# Reading a minibinder's interface with a PpiC domain

Let's begin with a tryptophan. It sits on a strand of our target, a PpiC domain-containing protein from Formosa, in a site that mixes aromatic rings with lysines and arginines. Facing it is a 77-residue minibinder.

Here is the target: MSAVLCNAQDSFDGTIDDVATSEQAKIFIKQNKDLKGKYFVFNKEKHNTTLAKELFEMPVGRSKVYENEFNKTTYKIIDKHETTYYRASYIFIDSEGLDETDLKRLKQTIYSKFNQGQHFNDLVQRYSMDKNASRGGDTGWFINGKMPIEVEEELIKNNKNHYLNKLFTVDIPEKNWHYIILKTEEPKPIEEIQVIKITEAY

And here is our starting binder: MKKLTIEEQKEIIKSLIEEFYKNAKISIKYTLTYDKKEKEFKFEVKNSKKSLQPIIANQIEELEQQFELAKAEVEIQ

Folding the sequences together gives this model.
């Protein structure tokens, strides 16, 4: 097998009008670098700019063109669907440098303070060891593939086993990772669009 | 003058990034600068390059995508 045959398998022989899947869009962008192509996924809960709102109103296959003195920019809607999203807040503990007794005591302290009425945001800022602590440990809306698989097992596959505003723990001992999680929202279908953007200079 | 100055463009981009940052619950800090040599805005995450938790890596990715969208909002003006 020559390298030429392998490269030909990654080509797309259409124009932007022919792009109908995310895979085709990514190949098109790679093949047409002068068009400065970008691929976007807009999420109706996260993206609310003027452009995003206009694109959400367009059907799949439709293009919108914006022009100024220097450029013609084309946005094409490739796909539109709802995706189920999940959300929680968490305290992250890295147990490297903690023995089992100290780790157990730390977890017990966090649970006790929460059960005594302390706000979870305050506990996150006090005890969580990752940078998301500054935002209250809030995951935002996320989908499968964005969290450790053990956390996703509980928040996605086993979501209905957990109550709103009740703590549970996920431990990943082989990584020294421990999550104390507050389920803050029920799963929610959120509208997404997949968009290809190209830019043509005048 | 019929187009935005670089400073006006920067402020619009910054405003759109900060609105997204708030709405999407992103906790990662960034810098926004204009590179006069390449004549384009540059976006950089200010954080450590140490081991990243998956949620943090995802937040960086989302913030980088939002930067590109904010540039797009300026370009359609």
């Amino acid at each position: 097998m020559s390298a030429v045959l392998c490269n030909a398998q990654d080509s797309f022989d259409g124009t932007i009008d022919d792009v109908a899947t995310s895979e085709q869009a990514k190949i098109f962008i790679k093949q047409n670098k002068d068009l400065k192509g970008k691929y976007f996924v807009f999420n109706k809960e996260k993206h609310n700019t003027t452009l995003a709102k206009e694109l959400f109103e367009m059907p799949v296959g439709r293009s919108k063109v914006y022009e100024n003195e220097f450029n013609k920019t084309t946005y094409k809607i490739i796909d539109k669907h709802e995706t189920t999203y999940y959300r929680a807040s968490y305290i992250f503990i890295d147990s490297e440098g903690l023995d089992e007794t100290d780790l157990k005591r730390l977890k017990q302290t966090i649970y006790s303070k929460f059960n005594q009425g302390q706000h979870f945001n305050d506990l996150v800022q006090r005890y969580s060891m990752d940078k998301n602590a500054s935002r209250g440990g809030d995951t935002g809306w996320f989908i499968n593939g964005k969290m450790p698989i053990e956390v996703e097992e509980e928040l996605i596959k086993n979501n209905k086993n957990h109550y709103l505003n009740k703590l549970f723990t996920v431990d990943i001992p082989e990584k020294n990772w421990h999550y104390i999680i507050l389920k803050t929202e029920e799963p929610k279908p959120i509208e997404e669009i997949q968009v290809i953007k190209i830019t043509e200079a005048y | 003058m019929k187009k935005l100055t670089i400073e006006e463009q920067k402020e619009i981009i910054k405003s759109l990034i900060e609105e997204f940052y708030k709405n999407a619950k992103i906790s990662i800090k960034y810098t926004l600068t204009y590179d006069k040599k390449e004549k384009e805005f540059k976006f950089e995450v200010k954080n450590s390059k140490k081991s990243l938790q998956p949620i943090i890596a995802n937040q960086i990715e989302e913030l980088e995508q939002q930067f590109e969208l904010a540039k797009a909002e300026v370009e359609i003006q």

That tryptophan is target Trp177, and it meets the beginning of the binder's second helix. We compare each mutant with the running best, initially this starting design. All structures and outcomes are computed, inferred from modelled complexes rather than measured.

## Ser27Asp + Ile76Asp

Predicted binding strength for Ser27Asp + Ile76Asp seems level with the running best, so we keep neither substitution. In a binder loop, residue 27 trades hydrogen bonds with target Lys131 and Asn132 for one with Ser134. On the second helix, residue 76 leaves target Leu51 but hydrogen bonds to Tyr75. These exchanges may balance, though we cannot separate their effects.

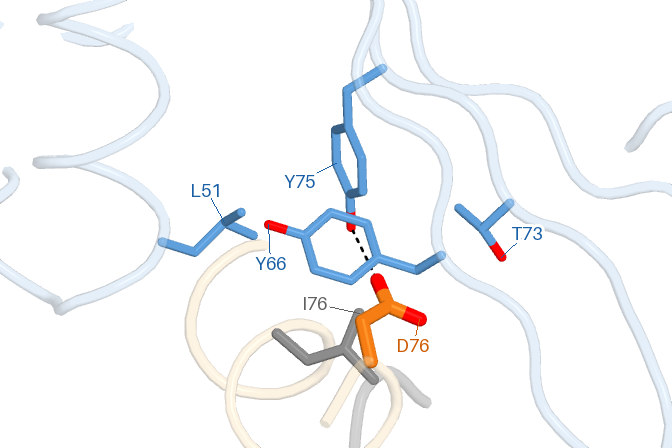
Ile76Asp, with the old side chain gray, the new one orange, and target Leu51, Tyr66, Thr73 and Tyr75 blue. Dashes in these pictures mark polar contacts in a single prediction; only those that persist from model to model count as bonds in the text.

## Glu19Arg + Glu62Lys

A quick look at Glu19Arg + Glu62Lys: it is predicted to hurt binding badly. Binder Glu19, on the first helix, only grazes target Asn48, whereas Glu62, on the second, forms a salt bridge with target Lys46. The mutant cannot be placed reliably. Repulsion between the two lysines is plausible, but we have reversed two charges at once.

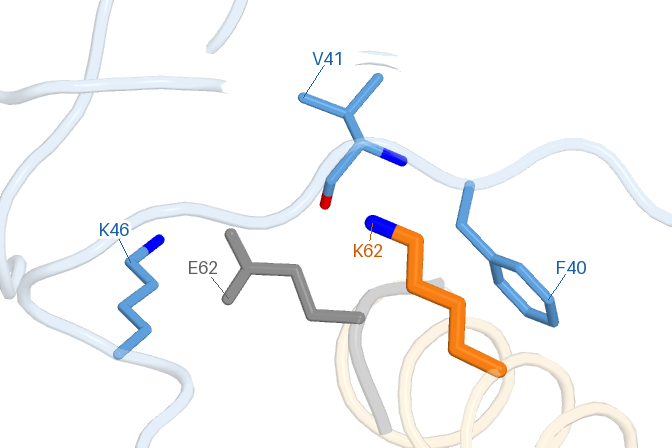
Glu62Lys, overlaid on the earlier design's pose, with target Phe40, Val41 and Lys46.

## Glu62Ser

Glu62Ser underperforms the running best in the prediction. Serine still hydrogen bonds to target Lys46, but the salt bridge is gone, as is binder Asn58's hydrogen bond to target Lys146. A neutral polar group appears to be a poor replacement for the negative charge.

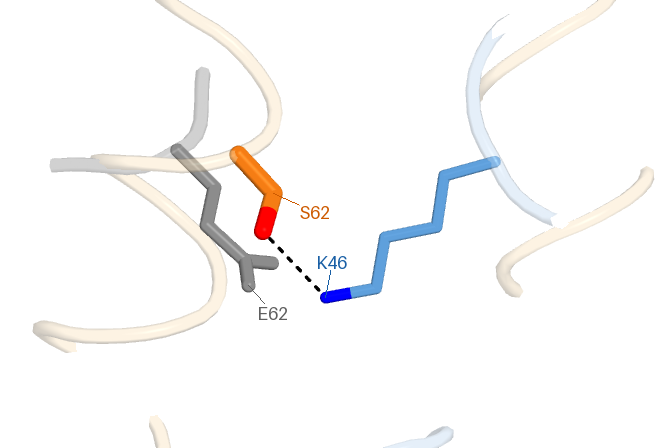
Glu62Ser beside target Lys46.

## Leu69Ile

The Leu69Ile mutant is expected to bind more strongly, and it becomes the running best. Both side chains reach from the second helix to target Phe40, Phe42 and His47. Isoleucine branches closer to the backbone and may fit these rings more snugly. The contacts themselves do not explain the gain: binder Asn58 actually loses its hydrogen bond to target Lys146, and binder Glu68 its contact with Phe40.

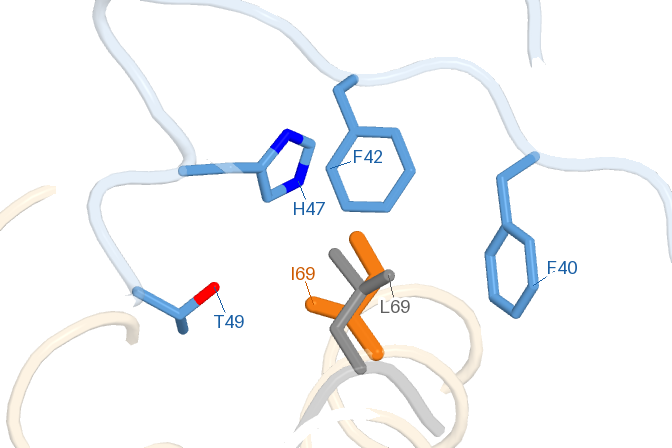
Leu69Ile among target Phe40, Phe42, His47 and Thr49.

## Glu75Leu

The Glu75Leu mutant is predicted to bind the target worse. Near the end of the second helix, binder Glu75 pairs with target Lys197. Leucine instead rests against target Thr199 and makes a backbone hydrogen bond to Asn68, which apparently fails to repay the lost salt bridge. Binder Glu73 also gives up contacts with target Thr49 and Thr50. We keep the glutamate.

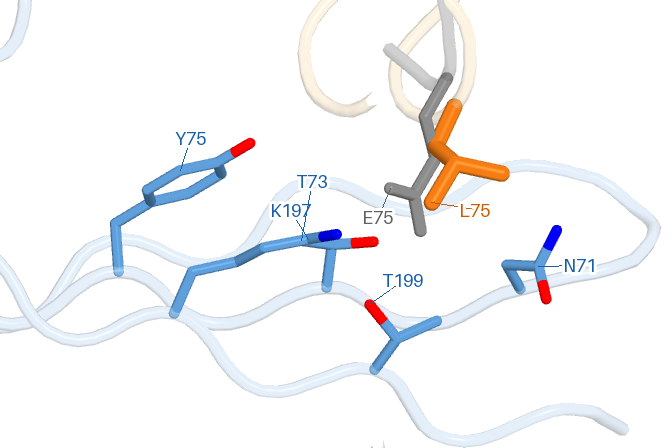
Glu75Leu with target Tyr75, Lys197, Thr199 and their neighbours.

## Glu62Met

With Glu62Met, the modelled association seems to deteriorate. In the running best, binder Glu62 bridges to both Lys46 and Lys146 of the target, while methionine finds no lasting partner. Neither a small polar residue nor a long nonpolar one replaces glutamate, which suggests that its charge matters.

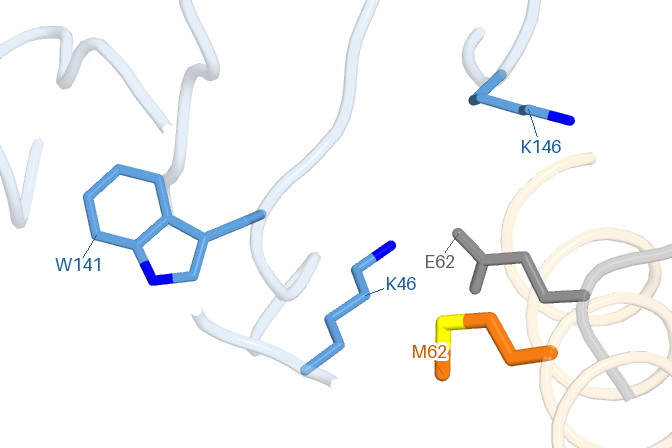
Glu62Met with target Lys46, Trp141 and Lys146.

## Asn47Met + Ala72Gly

Predicted binding strength for Asn47Met + Ala72Gly is far lower than for the running best. Binder loop residue 47 loses its hydrogen bond to target Lys131, and residue 72 no longer brushes target Phe40. Binder Gln53 also lets go of target Phe92 and Tyr179. Glycine's flexibility may loosen the second helix, but either substitution could be responsible.

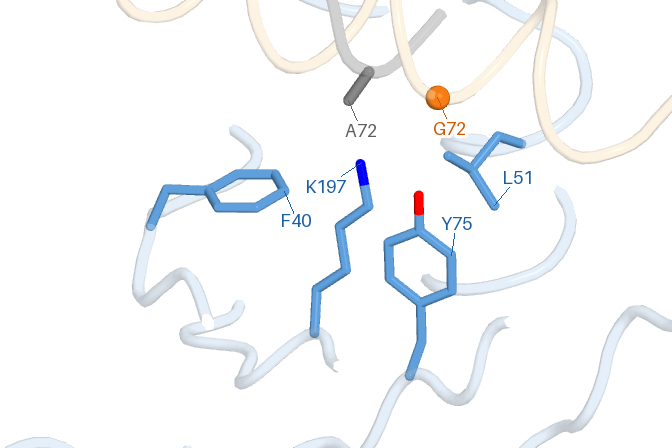
Ala72Gly with target Phe40, Leu51, Tyr75 and Lys197.

## Pro54Ile + Glu62Met

Now Pro54Ile + Glu62Met: this seems to hurt predicted binding severely. Binder Pro54 opens the second helix against target Lys146, Met147 and Pro148, and Glu62 holds its salt bridges. No dependable arrangement emerges for the mutant. Since Glu62Met alone costs less, replacing the proline probably adds to the damage.

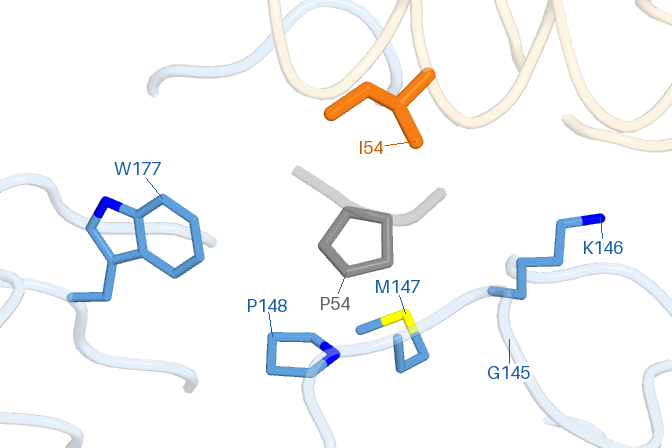
Pro54Ile, overlaid on the earlier design's pose, near target Lys146, Met147, Pro148 and Trp177.

## Glu68Met

Glu68Met roughly matches the running best in computed binding, and we do not carry it forward. On the second helix, a salt bridge to target Lys38 gives way to packing against the same residue. Lysine has a hydrocarbon stem as well as a charged tip, which may let it accommodate either partner.

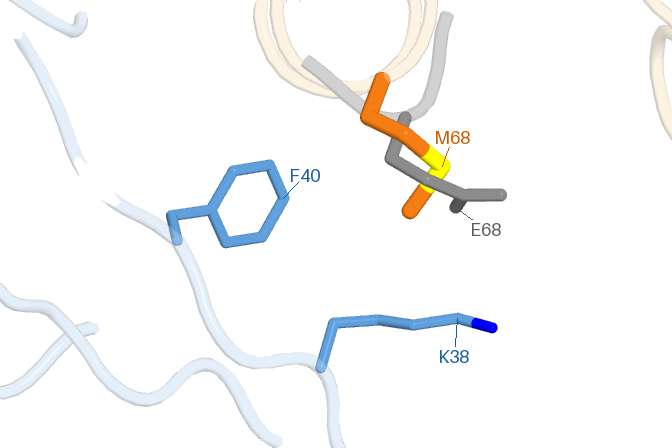
Glu68Met beside target Lys38 and Phe40.

## Tyr21Lys

The Tyr21Lys mutant is expected to show stronger binding, so this substitution joins Leu69Ile in the running best. The tyrosine, on the first helix, lies against target Arg135. The lysine scarcely reaches that arginine, and binder Lys25 now settles against it. Charge pairing cannot explain this contact; perhaps removing the ring gives the neighbouring binder loop more room.

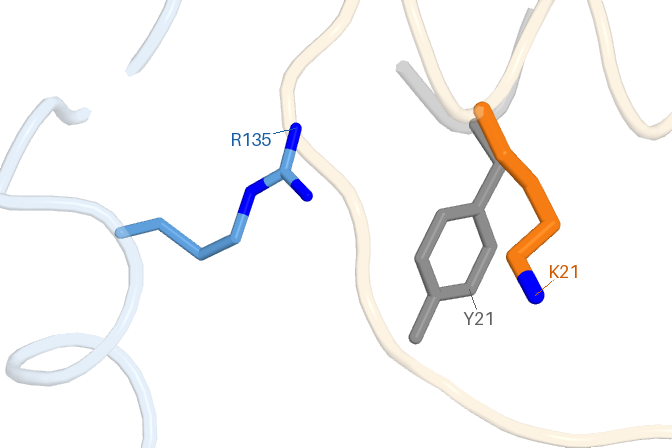
Tyr21Lys beside target Arg135.

## Glu19Gln + Ile69Gln

The Glu19Gln + Ile69Gln mutant is predicted to bind far worse. Binder residue 19 loses only a glancing contact with target Asn48. Binder Gln69 gains hydrogen bonds to target His47 and the Val41 backbone, but loses Phe42. Burying an amide among rings may cost more than those bonds return, although this pair does not isolate position 69.

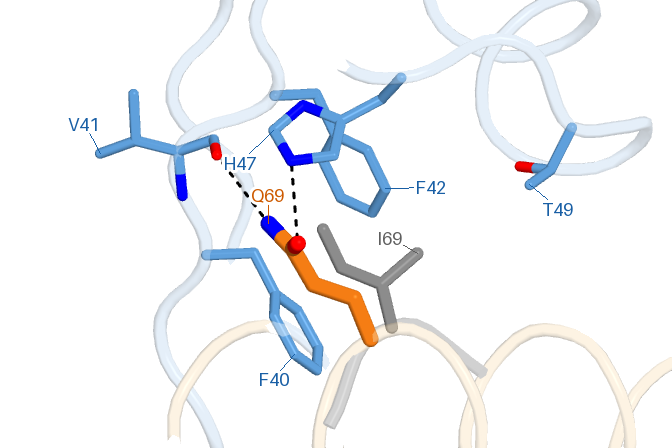
Ile69Gln with target Phe40, Val41, Phe42, His47 and Thr49.

## Ser27Asp + Gln66Leu

With Ser27Asp + Gln66Leu, the modelled association seems to improve, and both enter the running best. Binder Ser27 by now only skims target Ser134 and Arg135, whereas aspartate rests against the arginine, a reasonable match of charges. On the second helix, residue 66 hardly meets target His47 before or after. Binder Ile55 and Ile56 gain contacts with target Phe142 and Asn132, respectively. Neither substitution is tested alone here, so the credit belongs to the pair.

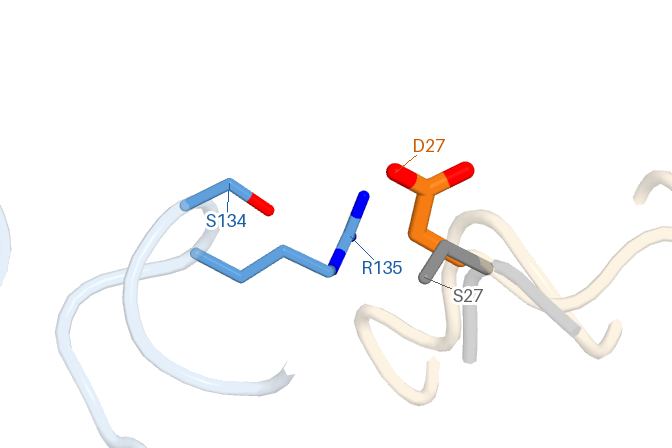
Ser27Asp beside target Ser134 and Arg135.

## Pro54Phe + Ile69Glu

Computed binding strength for Pro54Phe + Ile69Glu falls far below the running best. Binder Pro54 normally meets target Pro148 and Trp177, and Ile69 meets target Phe40, Phe42 and His47. The mutant's placement is too uncertain to read contacts from. A bulky ring at the helix start and a charge in the aromatic patch could each be disruptive.

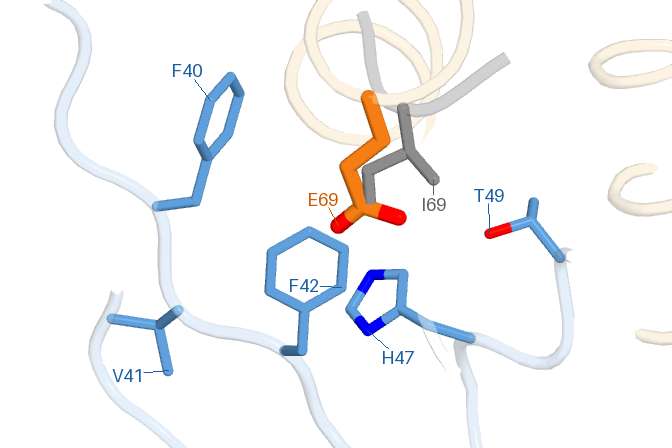
Ile69Glu with target Phe40, Val41, Phe42, His47 and Thr49.

## Pro54Ile

Take Pro54Ile by itself: it is predicted to hurt binding greatly. Contacts with target Pro148 and Trp177 disappear, isoleucine makes no consistent replacements, and the binder shifts. Its Gln53 leaves target Phe92, and its Phe20 leaves target Lys46. Hydrophobicity seems insufficient here; proline's compact, rigid ring probably helps set the local geometry.

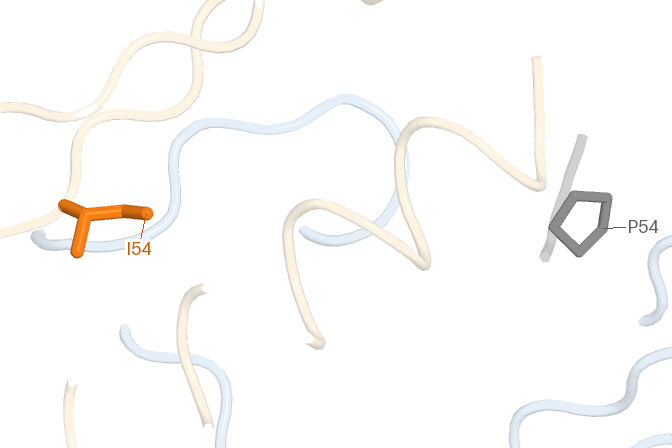
Pro54Ile, with the old binder overlaid on the new pose and no target residue close enough to draw.

## Lys25Thr + Glu73Trp

Lys25Thr + Glu73Trp underperforms the running best by a wide predicted margin. Binder loop residue Lys25 contacts target Arg135 and forms a salt bridge with Asp138. On the second helix, Glu73 hydrogen bonds to target Thr49 and Thr50 and to the backbone of Thr50 and Leu51. The mutant yields no trustworthy complex. Tryptophan is unlikely to reproduce that network, but losing the lysine may matter too.

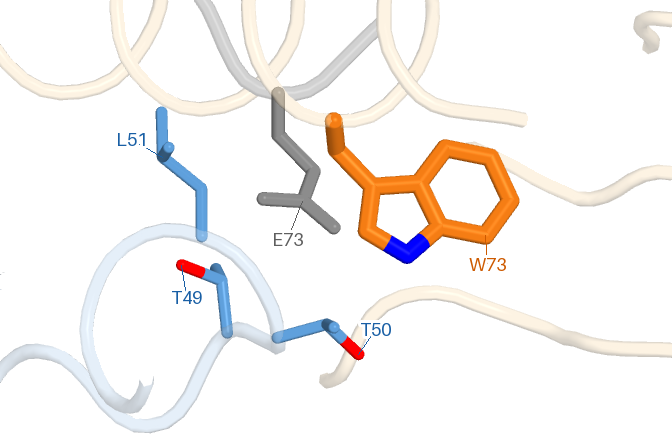
Glu73Trp with target Thr49, Thr50 and Leu51.

## Tyr21Lys + Ser27Asp + Gln66Leu + Leu69Ile

These four substitutions give the best design overall, with a confidently modelled interface and far better predicted binding than the start.

Its sequence is: MKKLTIEEQKEIIKSLIEEFKKNAKIDIKYTLTYDKKEKEFKFEVKNSKKSLQPIIANQIEELEQLFEIAKAEVEIQ

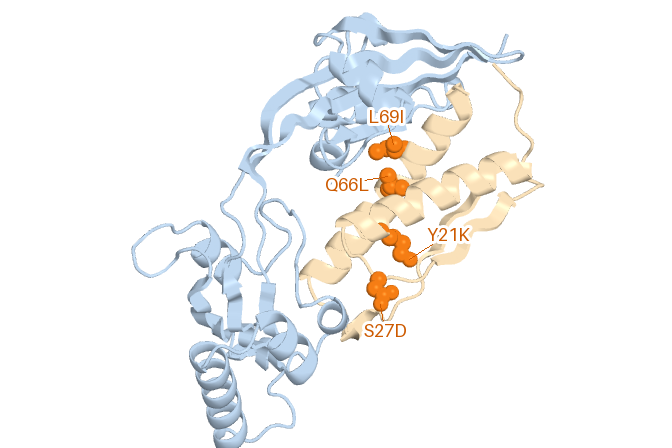
The whole final complex, with the target pale blue, the binder pale orange, and side chains that differ from the start as orange spheres.

So what does this target want? Along the binder's second helix, the predictions favor proline at 54 against target Pro148 and Trp177, and isoleucine over leucine at 69 against target Phe40, Phe42 and His47. They favor glutamates at 62 and 75, opposite target Lys46 and Lys197, while position 68 accepts methionine about as well as glutamate. Binder Ile55 also nestles against target Tyr90, Phe142 and Met147, though no mutant tests it.

Near target Arg135, they prefer lysine to tyrosine at binder position 21, and favor Asp27 when it comes with Leu66. Binder Lys25, Asn47, Ala72 and the hydrogen-bonding Glu73 look worth keeping, on the evidence of paired substitutions only.

The predictions argue against replacing the proline, removing the negative charge at 62 or 75 and, less certainly, putting a polar or charged side chain into the aromatic patch at 69.